# Editing a nanobody against ribosomal protein S20

A helical surface that mixes greasy side chains with lysines, glutamines and threonines poses a double problem: a binder must cover the hydrocarbon while leaving the polar groups with partners or with water. Here that surface belonged to ribosomal protein S20 from an unclassified Microvirus.

Target sequence: MRNNIKKTKLNSVNKQKITIFVSQKQKQMIQNNNINHKKLIRAKQLVTQVYKQIIQLQLKGLPTNNTLLTKLNNALRLETHYQKYSLIPKY

Starting nanobody: QVQLQESGGGLVQAGGSLRLSCAASGRTSGLIGMGWFRQAPGKEREFVTAIILRDGSTNYADSVKGRFTISRDNAKNTAYLQMNSLKPEDTAVYYCAGATISRGRPLFPSRYWGQGTQVTVSS

Co-folded model of the target and the binder:
Amino acid sequence: MRNNIKKTKLNSVNKQKITIFVSQKQKQMIQNNNINHKKLIRAKQLVTQVYKQIIQLQLKGLPTNNTLLTKLNNALRLETHYQKYSLIPKY
Amino acid sequence: QVQLQESGGGLVQAGGSLRLSCAASGRTSGLIGMGWFRQAPGKEREFVTAIILRDGSTNYADSVKGRFTISRDNAKNTAYLQMNSLKPEDTAVYYCAGATISRGRPLFPSRYWGQGTQVTVSS
Repeated sequence: MRNNIKKTKLNSVNKQKITIFVSQKQKQMIQNNNINHKKLIRAKQLVTQVYKQIIQLQLKGLPTNNTLLTKLNNALRLETHYQKYSLIPKY
Repeated sequence: QVQLQESGGGLVQAGGSLRLSCAASGRTSGLIGMGWFRQAPGKEREFVTAIILRDGSTNYADSVKGRFTISRDNAKNTAYLQMNSLKPEDTAVYYCAGATISRGRPLFPSRYWGQGTQVTVSS
């Protein structure tokens, strides 16, 4: 009886540790998803901002400079990256 | 290679309305903006309006603010120009313009023109 109670308590402690680990992992995945979603929103804003600048230059008949093209390329790469990782950690 | 097909020009009396359309086809995945320019006889081509396709924000020449409205339908790659309260001074050939950024390496900005459509506003 005491040995059975000790085994039962040990199994209960192991179940508590597993539950805490799953909850901590779940919380970490939610936090990571939120961070990636915020970064995705920022990347989309940067793409739109640079598009506006490029279109304004085109409307004035002015050339698009390499600085704007570099900003656009970087913003597009960030958007692609965080679009891929913002929605699904995921099983 | 983007093709722009314009429609909707014609003859109208002063105070009347017209609606222009511009449909983009071909390699439209890089299309970021659409708009109109116009050219009256003996004058340089001038900016009328543009729309940014991603967020729908617009820009208008001062001479058309409050009378003209640009809109878009991204599913059709089409921009629309509603022209109200037309004046004889609005008489011109109206050219659709499309702004693109190629997503190749390196990125290539380009601007494309439609064939032009005549708008004539009589007194």

All structures and outcomes were computed rather than measured, and real binding may differ. Residues are numbered sequentially along each chain, without an antibody numbering scheme. Each step was made on, and compared with, the best design so far, called the working design.

## Step 1: D55W and P109R

With D55W and P109R, predicted affinity decreased. D55 in CDR2 had only grazed target T48, while P109 in CDR3 had rested on target T64 and L69. The variant could not be placed reliably, leaving the cause open, and the starting design was retained.

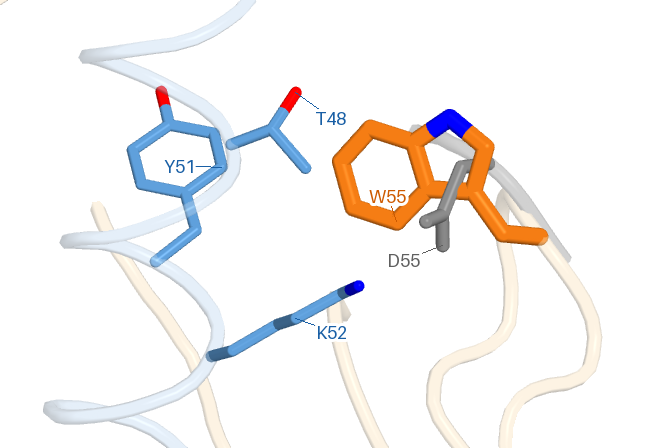
D55W near target T48, Y51 and K52, with the old side chain gray, the new one orange and target residues blue. The close-ups each come from a single predicted structure, whose polar contacts are dashed; the text goes by what most predictions agree on, which may be fewer bonds.

## Step 2: N59R and I101Y

N59R with I101Y scored below the working design and was dropped. N59 in CDR2 had brushed target Q56, and I101 in CDR3 had packed against target I54 and L72. Tyrosine may have crowded that patch, but the pose was uncertain and the arginine could also have been responsible.

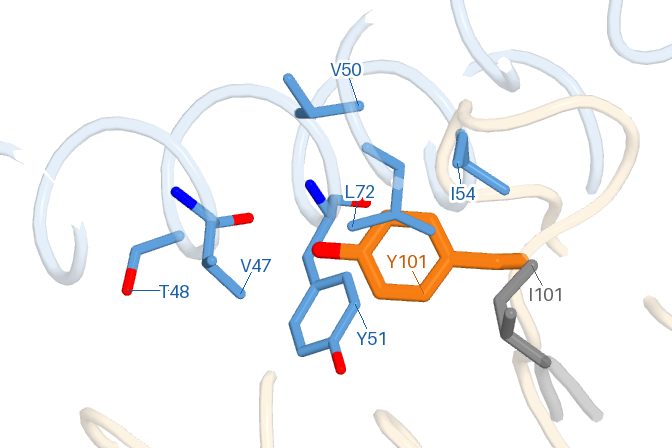
I101Y laid onto the earlier pose, near target Y51, I54 and L72.

## Step 3: S57N and N59P

S57N and N59P together decreased predicted affinity and were discarded. The original CDR2 residues had lightly touched target K52 and Q56, respectively. Proline can distort a backbone, though no dependable pose emerged to support that explanation.

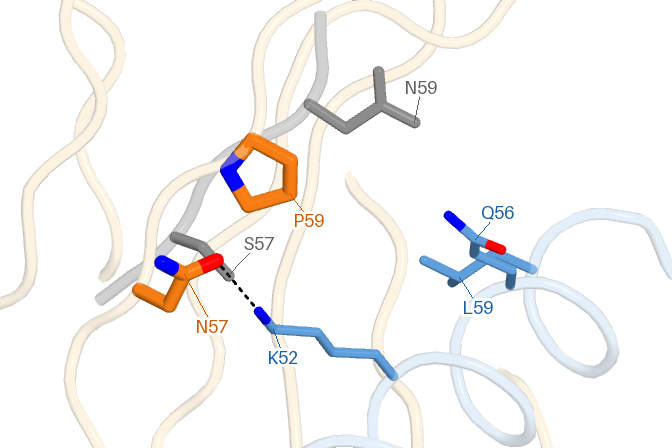
S57N and N59P beside target K52, Q56 and L59.

## Step 4: D55Q and L107G

The variant carrying D55Q and L107G scored below the working design, which stayed in place. Binder D55 had been peripheral, whereas L107 in CDR3 had leaned on target L72 and N73. Glycine removes that side chain and loosens the loop, a plausible cost, but the new contacts were unresolved.

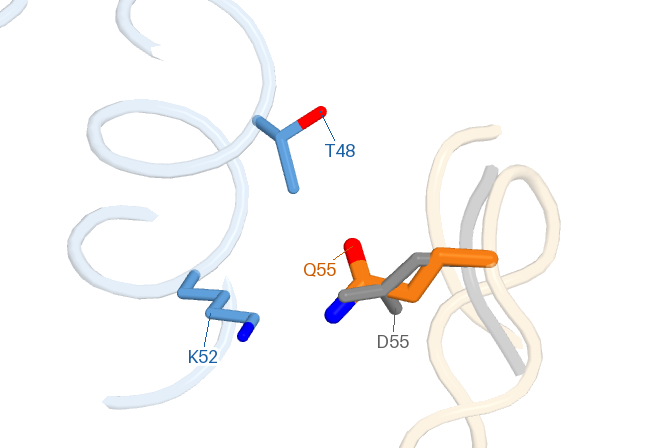
D55Q superposed on the earlier pose, with target T48 and K52.

## Step 5: G33K and D55T

Predicted affinity decreased after G33K and D55T, so neither was kept. G33 in CDR1 had just reached target I55, and binder D55 had skimmed target T48. A long, charged lysine might fit poorly beside isoleucine, although the uncertain pose could not distinguish the two edits.

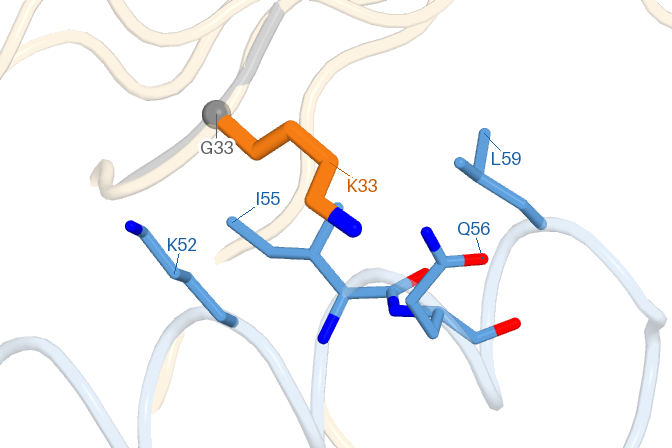
G33K laid onto the earlier pose, near target K52, I55, Q56 and L59.

## Step 6: L107V and P109S

Combining L107V with P109S decreased predicted affinity, and the pair was set aside. Both CDR3 residues had made packing contacts, the leucine with target L72 and N73 and the proline with target T64 and L69. Less hydrocarbon may have meant poorer coverage, though the variant had no trustworthy pose.

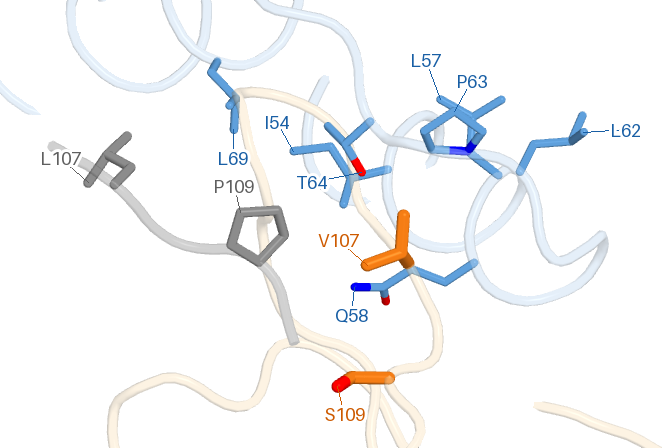
L107V and P109S superposed on the earlier pose, near target Q58, T64 and L69.

## Step 7: I101V

I101V left predicted affinity essentially unchanged. Valine packed against target I54 and L72 as isoleucine had, suggesting that the extra carbon was dispensable. The working design kept I101.

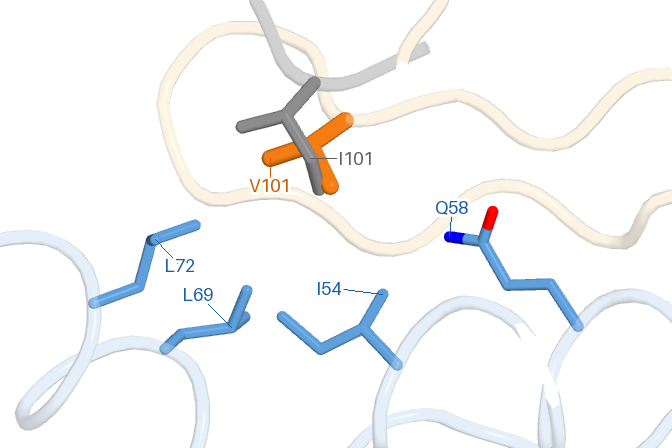
I101V among target I54, Q58, L69 and L72.

## Step 8: I32L and S57L

I32L paired with S57L scored below the working design and went no further. I32 in CDR1 had lain against target Y51 and I55, while binder S57 had hardly met target K52. Leucine branches differently from isoleucine and may have spoiled the fit, but neither new side chain could be located confidently.

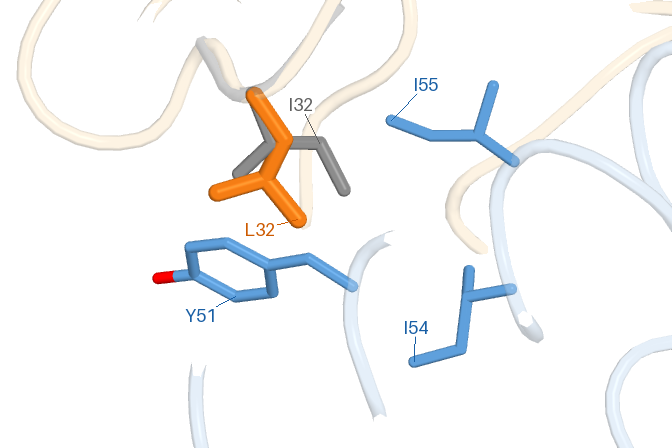
I32L laid onto the earlier pose, beside target Y51, I54 and I55.

## Step 9: I32V

On its own, I32V decreased predicted affinity. Removing one carbon from the side chain that covered target Y51 and I55 left no reliable pose. This spot seemed to need the reach of isoleucine, which was retained.

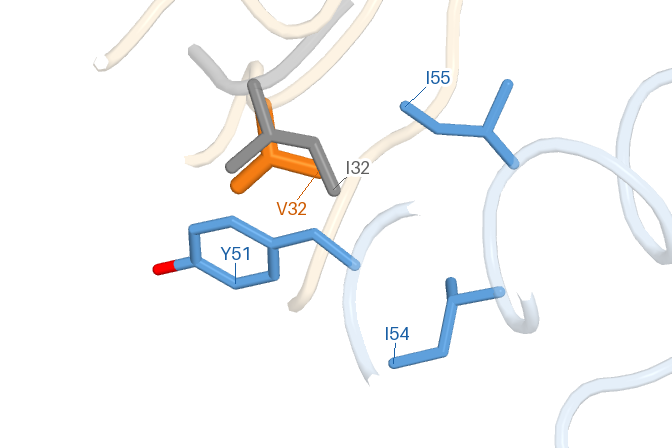
I32V facing target Y51, I54 and I55.

## Step 10: A99F

A99F increased predicted affinity and entered the working design. Alanine at this CDR3 position had packed only against target I55, whereas phenylalanine also reached target Q58 and L59. Covering more of the helix apparently outweighed the loss of packing between binder R111 and target Q58.

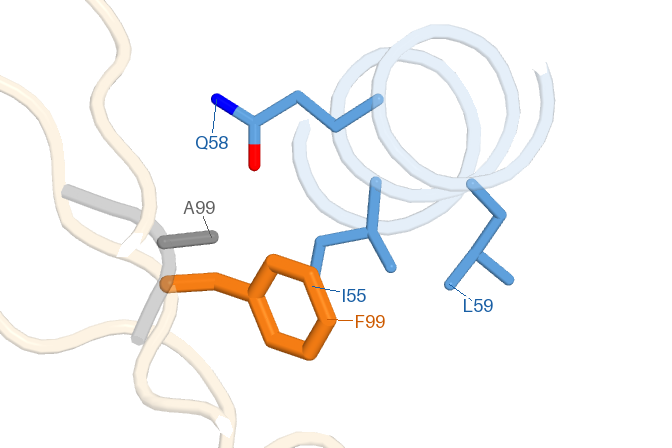
A99F beside target I55, Q58 and L59.

## Step 11: I52M

I52M scored about level with the working design and was not adopted. In CDR2, methionine preserved the isoleucine's contacts with target K52 and I55 and added target Y51, which binder I101 now also met. The extra contacts brought no clear benefit.

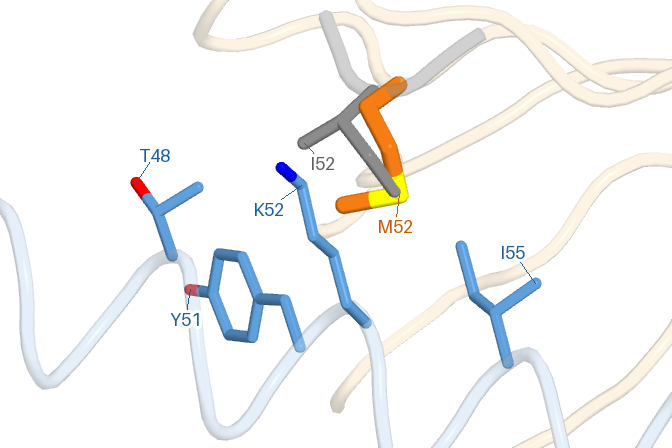
I52M among target T48, Y51, K52 and I55.

## Step 12: N59L

Predicted affinity increased greatly with N59L, which was carried forward. Where asparagine had grazed target Q56, leucine packed against target K52 and I55. Lysine has a hydrocarbon stem beneath its charge, so these two plausibly offered a nonpolar ledge.

The pose also moved, and the gain may have been distributed. Binder I52 reached target Y51, binder D55 hydrogen-bonded to target T48, and the backbone of binder T58 hydrogen-bonded to target K52. Meanwhile, binder I32 left target I55, and binder F99 left target Q58 and L59.

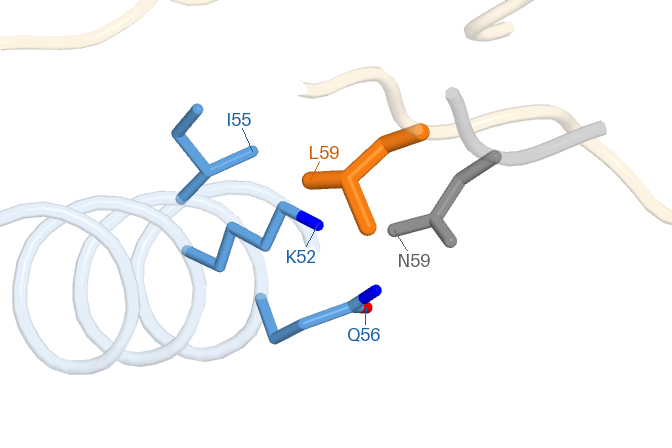
N59L near target K52, I55 and Q56.

## Step 13: S102D and P109S

S102D with P109S scored above the working design, and both were kept. Binder S102 had lacked a steady partner, but aspartate packed against target P63 and T64 and hydrogen-bonded to both the backbone and side chain of that threonine. A carboxylate suits such loop donors. Binder position 109 by now had no stable contact as either proline or serine, so the aspartate offered the likelier explanation, although it was never tested alone.

As the pose shifted, binder I32 regained target I55, binder I52 met target T48, and the backbone of binder T100 hydrogen-bonded to target Q58. Binder F99 parted from target Y51, and binder P106 from target I54 and Q58.

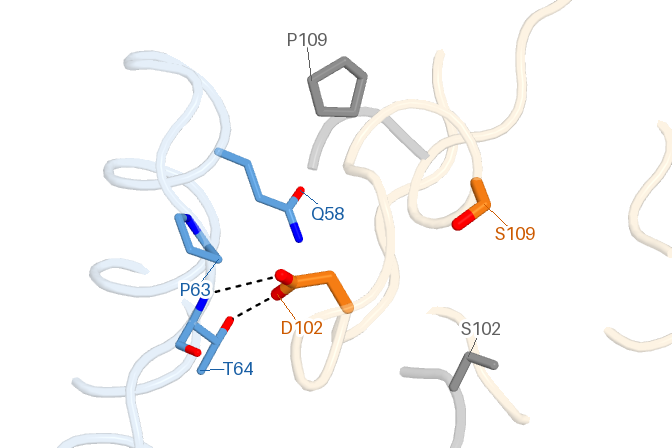
S102D and P109S with target Q58, P63 and T64, the old binder laid onto the new pose.

## Step 14: R54W and F99V

R54W plus F99V sharply decreased predicted affinity and was rejected. R54 in CDR2 had packed against target V47 and Y51 and formed a salt bridge with target E79, despite the positive target K44 nearby. Tryptophan merely skimmed target Y51 and K52. At binder position 99, valine met target L59 instead of I55.

The binder shifted, gaining contacts through its L107 and R111 but losing others through D55, T100 and I101. The lost salt bridge probably mattered, though the smaller valine may have contributed.

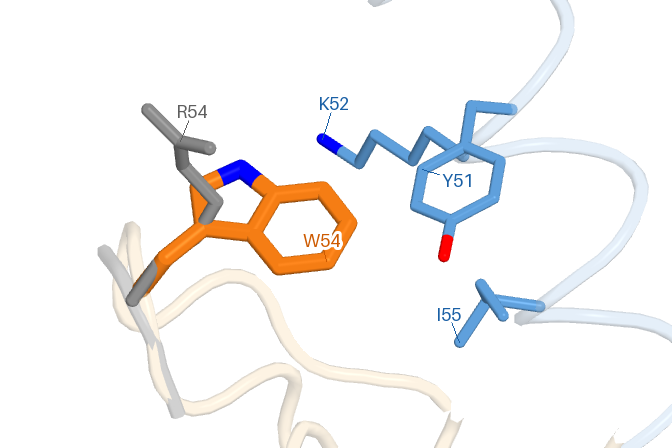
R54W with target Y51, K52 and I55, the old binder laid onto the new pose.

## Step 15: R111Q

R111Q scored far below the working design, so the arginine stayed. At this CDR3 position, both side chains only brushed target Q58 and L59. The contacts did not explain the drop.

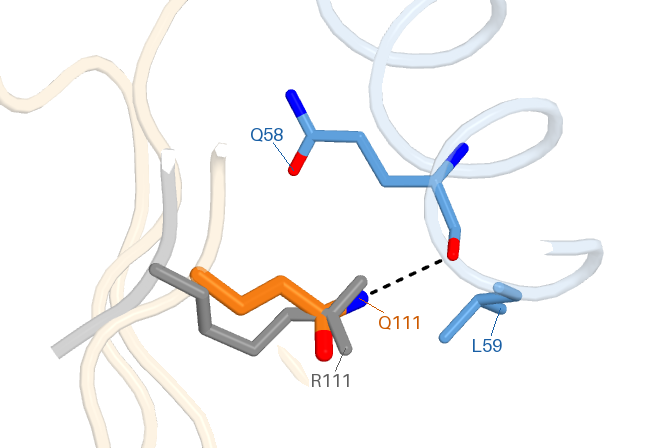
R111Q beside target Q58 and L59.

## Step 16: S57T and T58D

After S57T and T58D, predicted affinity held roughly steady, and neither was adopted. Binder T57 packed against target T48, which serine had only grazed, while binder D58 lost the threonine's faint contact with target K52. Binder R111 gained a hydrogen bond to the backbone of target Q58. These changes may have been minor or offsetting.

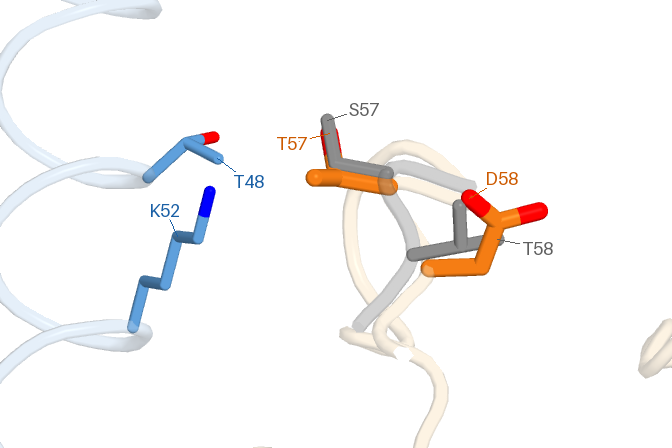
S57T and T58D near target T48 and K52.

## Step 17: I52L and S57R

I52L with S57R brought a large decrease in predicted affinity, and both were dropped. Binder I52 had nestled against target T48, Y51 and K52, with binder S57 at the edge of that patch. Altered branching or repulsion between arginine and target K52 could have been responsible, but no credible pose settled it.

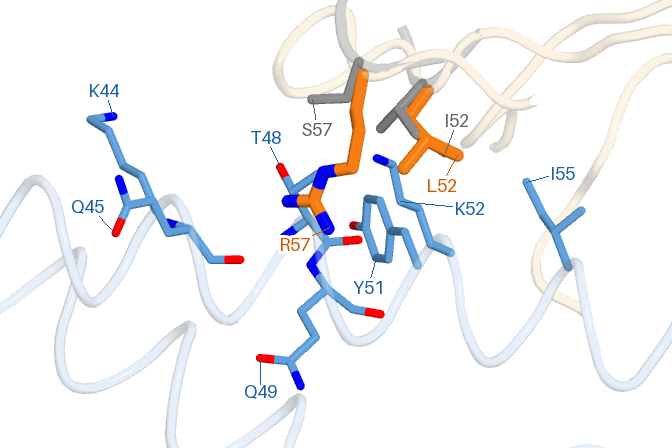
I52L and S57R superposed on the earlier pose, near target K44, T48, Y51 and K52.

## The final design and the target's preferences

The best design carried A99F, N59L, S102D and P109S. It scored far above the start, and its interface was predicted with confidence.

Final sequence: QVQLQESGGGLVQAGGSLRLSCAASGRTSGLIGMGWFRQAPGKEREFVTAIILRDGSTLYADSVKGRFTISRDNAKNTAYLQMNSLKPEDTAVYYCAGFTIDRGRPLFSSRYWGQGTQVTVSS

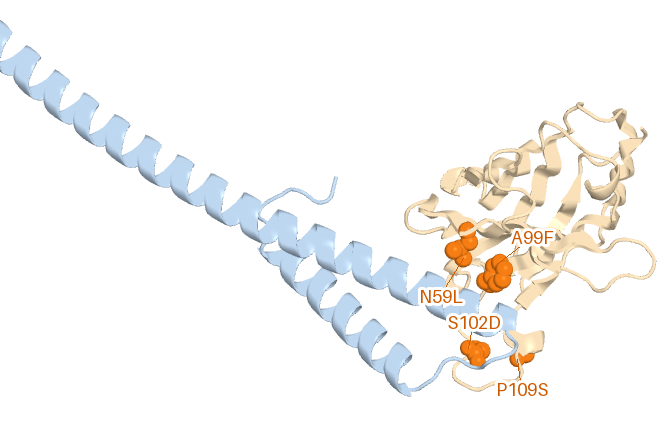
The final complex, with the target pale blue, the binder pale orange and the side chains changed from the start as orange spheres.

The predictions favored hydrophobic coverage of the target helix from Y51 to L59, supplied by binder I32, I52, L59, F99 and I101, with framework F37 and F47 against target L59. On the binder, leucine was preferred to asparagine at 59 and phenylalanine to alanine at 99, while methionine at 52 and valine at 101 were tolerated. Binder R103 extended the packing to target L69, and binder L107 to target Q58, G61 and L62.

Around that core, the favored design matched polar groups: binder R54 with target E79, binder D55 with target T48, binder D102 with target T64, and the backbone of binder T100 with target Q58.

The predictions argued against shortening binder I32 or exchanging binder R111 for glutamine, however slight its contacts looked. Less certainly, because the edits came in pairs, they discouraged removing binder R54 or placing positive side chains at binder positions 33, 57 and 59, near target K52 and I55.